Client: The target is an Ead/Ea22-like family protein from Cronobacter.

Target sequence: MNNTKELMAKLKAAAEKAKDDFRPNVVVSTRDVLELIAALEAAEKRNAGLEARAVKLPDNCEHDVMAPVASFMYEDGYEFDGEDYSALAGRVRSELETVLRRSLRAAGINLETGGE

Starting minibinder: PKRLIEKLRSSIERAKSSDESLMSAVELIVMIALAIERFEEDEEIREELEELLEEAEEVLDEAVEELQ

Predicted complex (target, then binder):
Amino acid sequence: MNNTKELMAKLKAAAEKAKDDFRPNVVVSTRDVLELIAALEAAEKRNAGLEARAVKLPDNCEHDVMAPVASFMYEDGYEFDGEDYSALAGRVRSELETVLRRSLRAAGINLETGGE
Amino acid sequence: PKRLIEKLRSSIERAKSSDESLMSAVELIVMIALAIERFEEDEEIREELEELLEEAEEVLDEAVEELQ
């Protein structure tokens, strides 16, 4: 999409110059107009697809399963401490992401990775 | 470990009728996979867990189809 950003900057500059010169119209290439329209249509299609098929891994999703997981991992008097718990929680979150991503990929759906 | 299997079996049945069957199935698959690792030396328990894993994967596949 670097070409799209350059195209936008080019067209914006041309329109701003025409405005500064008090001209109601600007002359630009037919190719540039068609490229912008194609980029917009592609972006609208992508956005609609994302809205219809977006799936996000919930923040702290591992918390829902950590009690039973820790229970059977450390059953029979095994001593569990917070450092081991934190590592296990990280592993659980990683496995949840892996399973979800794999299944959605089979259906052609992208998993949104969480930002902050 | 027999109690864990009964709980997992009940959770799978609950997931089949849940509005959030996708995440429920994902959570079950991860729990079962970790349980298989934990009890890998107990062949009977491992085999039962592997059966439950297949059931959970079927729930996941069905939930994913509903997204299409």

Consultant: All structures and binding outcomes here come from computed models of the complex, not from measurements.

Client: What do the binder mutations I29G and E37Q do?

Consultant: Predicted binding is much weaker. In the starting design, our template, I29 rests on target V99 and E37 forms a salt bridge with target R91. Glycine removes a side chain and may loosen helix 2, while glutamine removes the charge. The mutant has no reliable docking position, so these explanations are inferences.

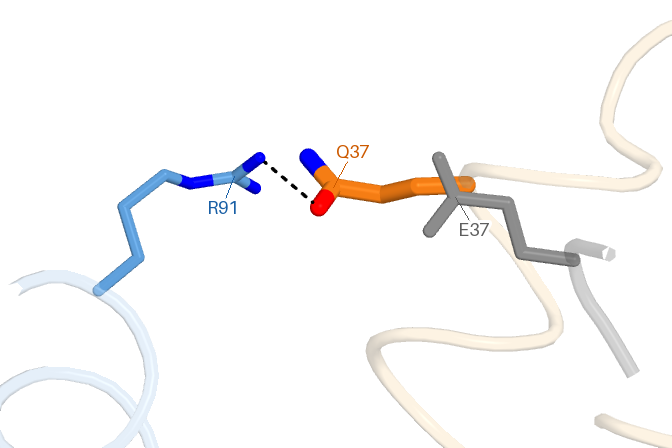
E37Q beside target R91, with the old side chain gray, the new one orange and target residues blue. In every panel, a dashed line is a polar contact in that particular model; a bond that most other predictions lack is treated as absent in the text.

Client: What about E37Q with L22V and L67A?

Consultant: This also gives far weaker predicted binding, with no convincing placement. The template's L22 and L67 touch target L100 and I109, respectively. Shortening both plausibly sacrifices hydrophobic contact on top of the salt bridge.

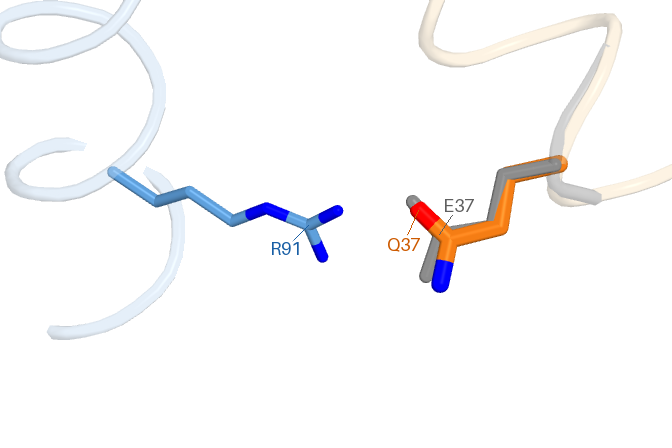
E37Q near target R91, with the mutant overlaid on the template's pose.

Client: And F39Y, L60Y and V64L?

Consultant: Binding is predicted to be much weaker. In the template, F39 meets target F72, while L60 and V64 on helix 3 both lie against target S103. Two larger side chains might crowd that small serine, but the mutant's complex is too uncertain to tell.

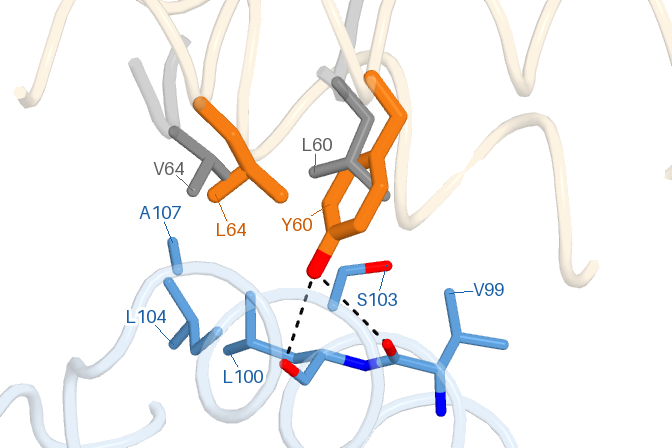
L60Y and V64L with target V99, L100, S103, L104 and A107.

Client: How does E27V with L67A fare?

Consultant: Predicted binding weakens sharply, and no dependable arrangement emerges. E27 on helix 2 touches target V65 and L96 but sits near the like-charged target D64. Valine should relieve that repulsion, yet any benefit may be outweighed by its poorer helix propensity or by trimming L67 away from target I109.

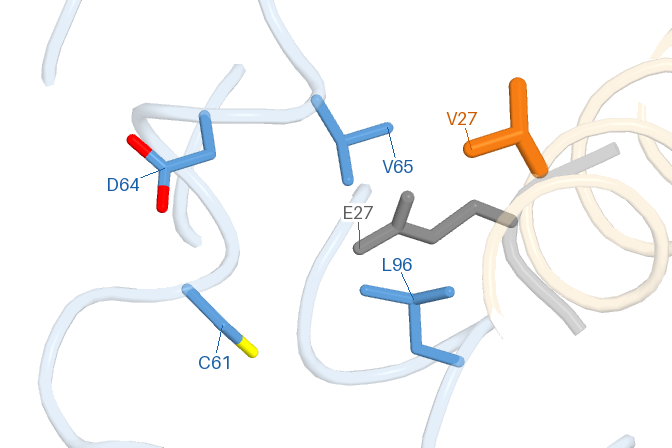
E27V among target C61, D64, V65 and L96.

Client: What happens with L4I and I29M?

Consultant: The mutant is predicted to bind far more weakly. The template's L4, on helix 1, contacts target F72, and I29 contacts target V99. Both replacements stay hydrophobic, so shape may matter, but without a trustworthy pose the contacts offer no explanation.

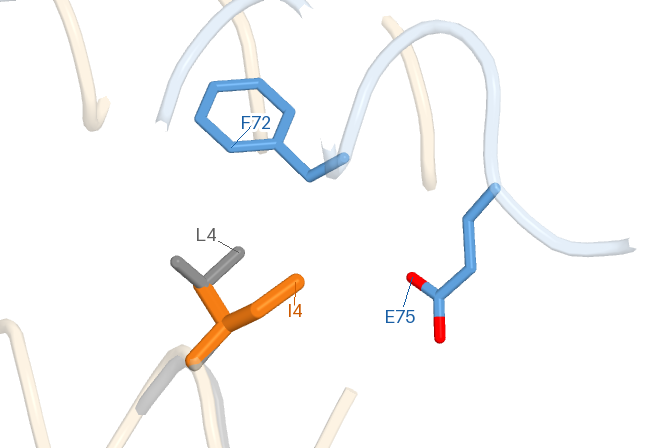
L4I near target F72 and E75, with the mutant overlaid on the template's pose.

Client: And L4M with E37L?

Consultant: Again, much weaker predicted binding, with the binder's position unresolved. Methionine changes the side chain facing target F72, and leucine cannot form E37's salt bridge with target R91. Each mutant lacking that glutamate has done badly, though always alongside other mutations.

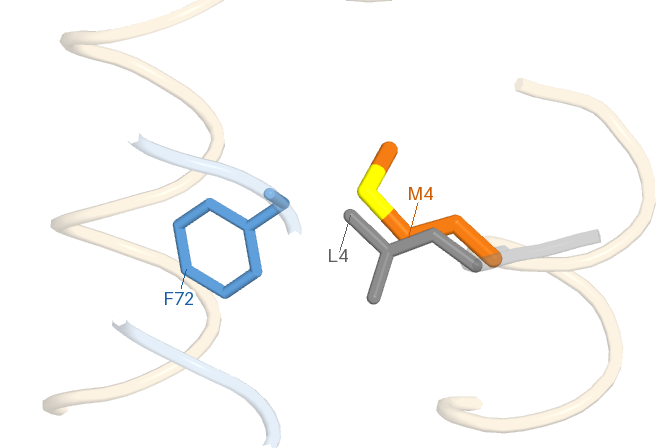
L4M beside target F72, with the mutant superimposed on the template's pose.

Client: What do R38F and F39Y do?

Consultant: They make predicted binding stronger, and this mutant becomes the template. R38 on helix 2 hydrogen-bonds to the backbone of target F72 and M73. Phenylalanine gives up those bonds but still lies against both residues and reaches target D76. Y39 keeps the contact with target F72 and adds a hydrogen bond to D76, while L34 loses touch with F72. Aromatic packing with a hydroxyl for the aspartate seems to suit this patch, though neither mutation is isolated.

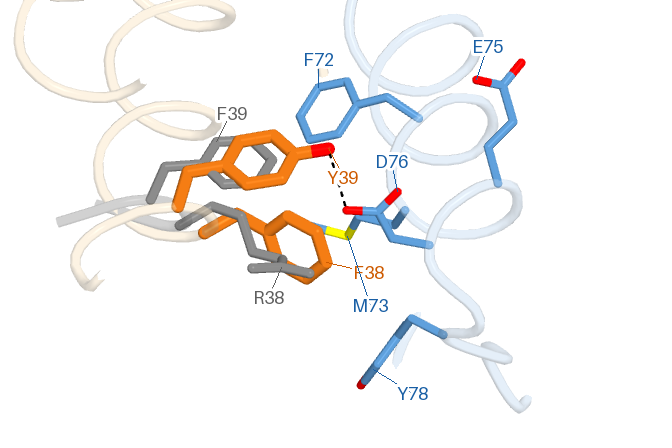
R38F and F39Y with target F72, M73, E75, D76 and Y78.

Client: How about L4F, Y39D and Q68D?

Consultant: Predicted binding is far weaker, and the mutant cannot be placed reliably. Aspartate replaces the tyrosine bonded to target D76 with a charge that probably repels it. The changes at L4, against target F72, and the terminal Q68, against target A107, may contribute too.

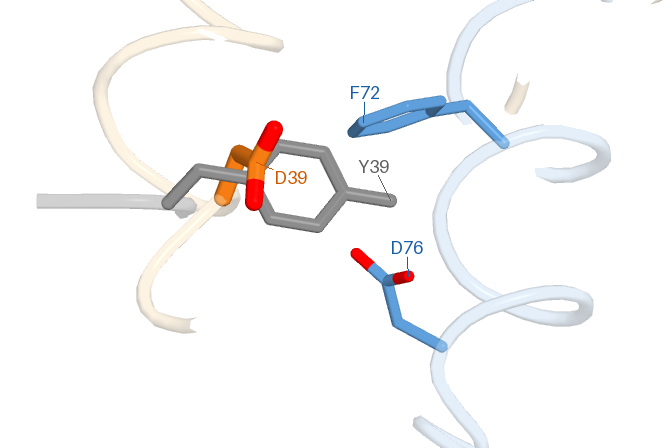
Y39D beside target F72 and D76.

Client: What comes of R3H, L4M and A35F?

Consultant: Stronger predicted binding, so all three enter the template. A35 on helix 2 touches only target F72, whereas F35 spans target V69 and F72, plausibly covering that hydrophobic surface better. M4 stays on F72, and H3 grazes target E75 where R3 has no steady partner. Elsewhere, M23 gains target L100 and L34 gains target L88, while F38 loses target F72 and D76. The credit belongs to the combination.

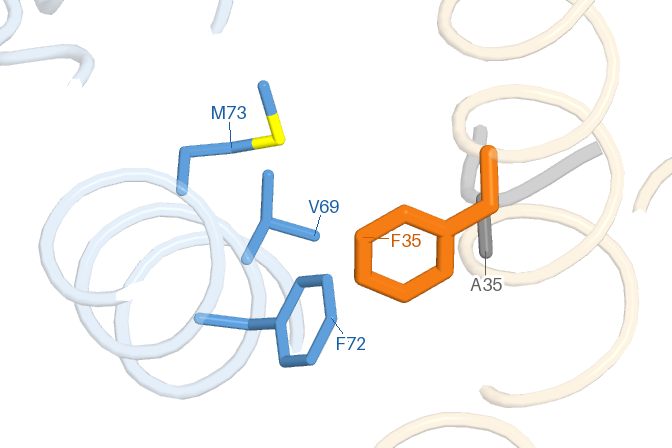
A35F with target V69, F72 and M73.

Client: And M4Y with L34F?

Consultant: Modelled binding becomes much weaker. Y4 retains target F72 and hydrogen-bonds to target E75, while F34 adds target V69 and M73 to its L88 contact. However, Y39 loses its hydrogen bond to target D76, and M23 trades target L100 for L57. The bulkier rings may shift the binder out of its better fit, despite their added contacts.

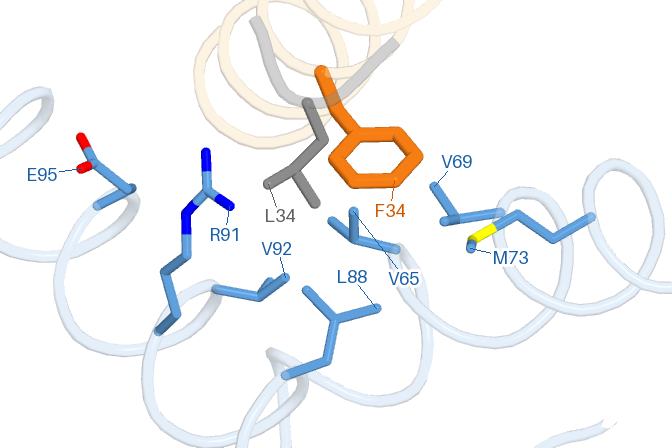
L34F among target V65, V69, M73, L88, R91, V92 and E95.

Client: What about M4Q, L22V and L60I?

Consultant: This mutant has weaker predicted binding. Q4 still meets target F72 and I60 still meets target S103, but V22 only brushes target L100 and L104, where leucine sits firmly on L100. M23 also loses target L100, and L34 loses target L88. Thinner hydrophobic packing is a likely cause.

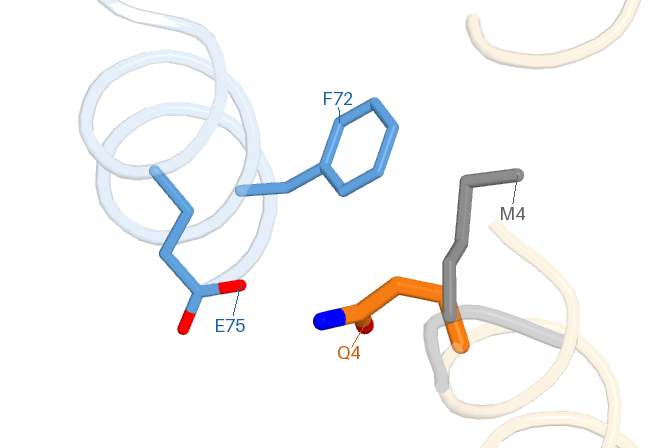
M4Q beside target F72 and E75.

Client: How do K7W, V26A and L34V fare?

Consultant: Together they strengthen predicted binding and are carried forward. K7 on helix 1 has no steady contact, but W7 lies against target P68 and F72, suitable partners for a broad aromatic ring. A26 keeps target L100 while giving up L96 and V99, and V34 touches target V69 as well as L88. H3 gains a hydrogen bond to target E75, and L22 and M23 reach target L104 and L57, respectively. The smaller side chains may let helix 2 settle better, although their effect cannot be separated from the tryptophan's.

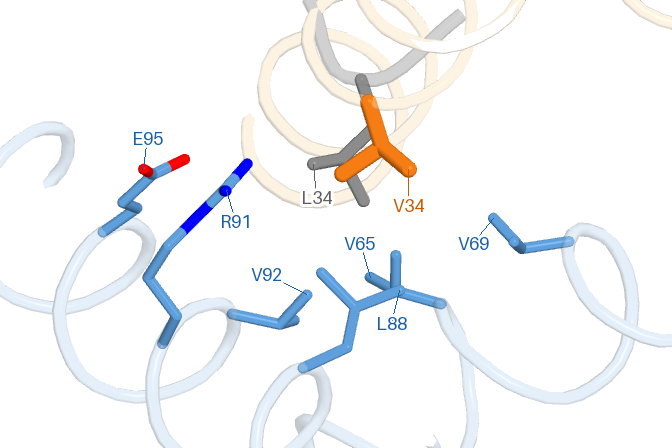
L34V among target V65, V69, L88, R91, V92 and E95.

Client: What do H3R, E27K and F35L do?

Consultant: Predicted binding is about the same, so the template stays. K27 turns the like-charge pairing with target D64 into a salt bridge. Meanwhile, R3 loses histidine's contacts with target F72 and E75, and L35 keeps target V69 and F72 but not M73. Gains and losses may cancel.

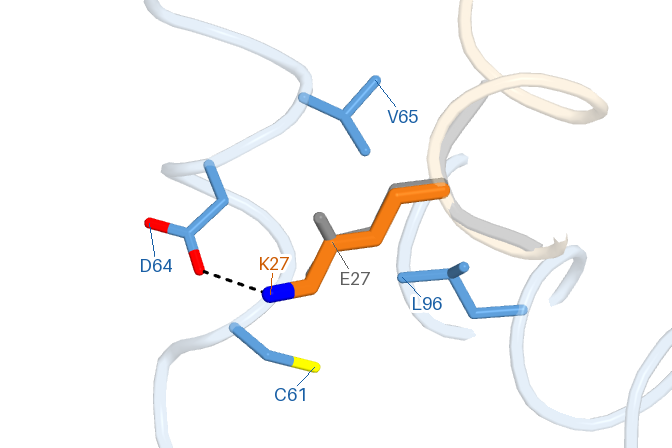
E27K with target C61, D64, V65 and L96.

Client: And E27L, I29F and Y39F?

Consultant: There is little change in predicted binding, and none is kept. L27 removes the charge near target D64 and lies against target D64, V65 and L96. F29 contacts target V99 as isoleucine does. F39 retains target M73 and D76 without the hydrogen bond, a loss that better packing at binder position 27 may offset.

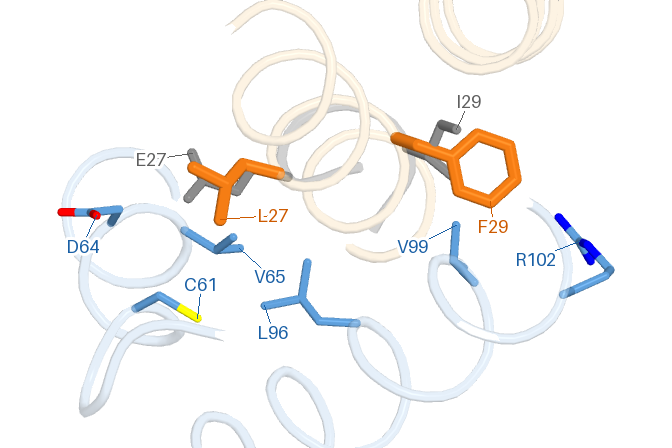
E27L and I29F with target C61, D64, V65, L96, V99 and R102.

Client: What happens with M4Y and L60Y?

Consultant: Binding is predicted to weaken. Y4 remains on target F72. Y60 extends beyond leucine's contact with target S103 to target V99 and L100, hydrogen-bonding to S103 and the V99 backbone. Yet L22 loses target L104, I29 loses target V99 and F35 loses target M73. The tyrosines seem to fit at the expense of helix 2.

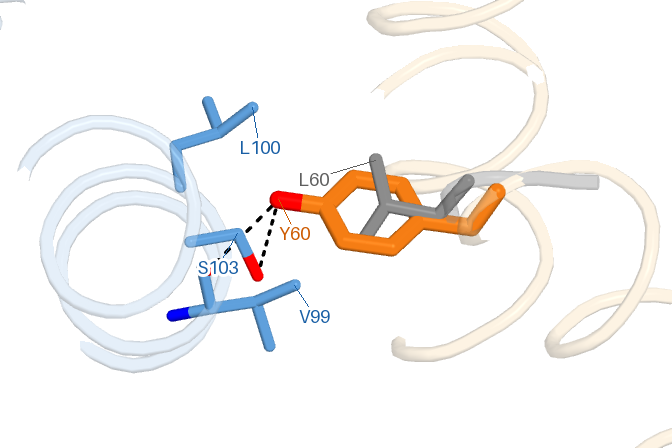
L60Y beside target V99, L100 and S103.

Client: How about L22Q and E27P?

Consultant: The pair weakens predicted binding. L22 nestles among target V55, L100 and L104, whereas polar Q22 only skims L100. P27 contacts target L96 instead of V65, and proline may distort helix 2. M23 also loses target L57, and a new hydrogen bond from Q68 to the backbone of target A106 apparently does not compensate.

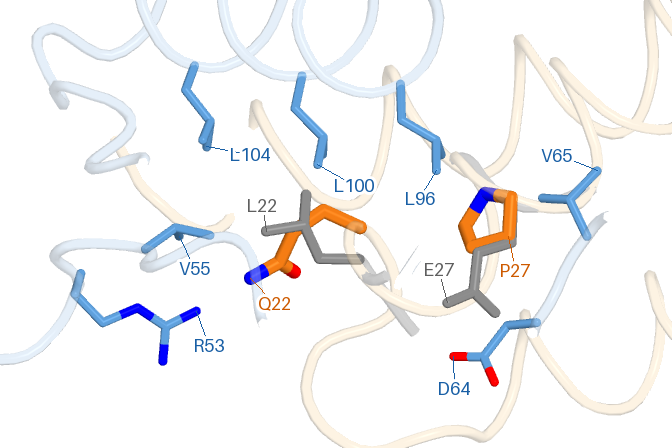
E27P and L22Q with target R53, V55, D64, V65, L96, L100 and L104.

Client: Which design comes out best overall?

Consultant: The one carrying R3H, L4M, K7W, V26A, L34V, A35F, R38F and F39Y. Its predicted binding is much stronger than the starting design's, and its interface is modelled with confidence.

Final sequence: PKHMIEWLRSSIERAKSSDESLMSAAELIVMIAVFIEFYEEDEEIREELEELLEEAEEVLDEAVEELQ

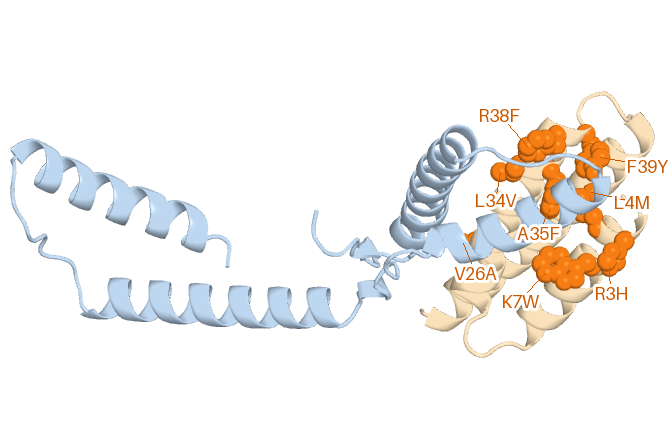
The whole final complex, with the target pale blue, the binder pale orange and side chains that differ from the start as orange spheres.

Client: So what does this target want from a binder?

Consultant: The predictions favor a largely hydrophobic face built on helix 2, although the mutations come in groups, so individual preferences are inferred. Binder M4, W7, F35, F38 and Y39 form an aromatic-rich cover for target P68, V69, F72, M73 and F80. Binder L22 and M23 supply long nonpolar side chains around target L100. Between these patches, I29, V30 and M31 continue the packing, with compact residues favored at 26 and 34. Helix 3 adds aliphatic L60 and V64 against target S103, and L67 against target I109.

The favored polar pairings are binder E37 with target R91, H3 with target E75 and Y39 with target D76, though the latter two can be lost in some combinations without net cost. Binder position 27 tolerates lysine or leucine in those same mutants.

The predictions argue against combinations that neutralize binder E37, shorten L22 or L67, make position 22 polar, place aspartate at 39, or put glycine or proline within helix 2. They also disfavor those with aromatic rings at 4, 34 or 60, where new local contacts can come with losses elsewhere.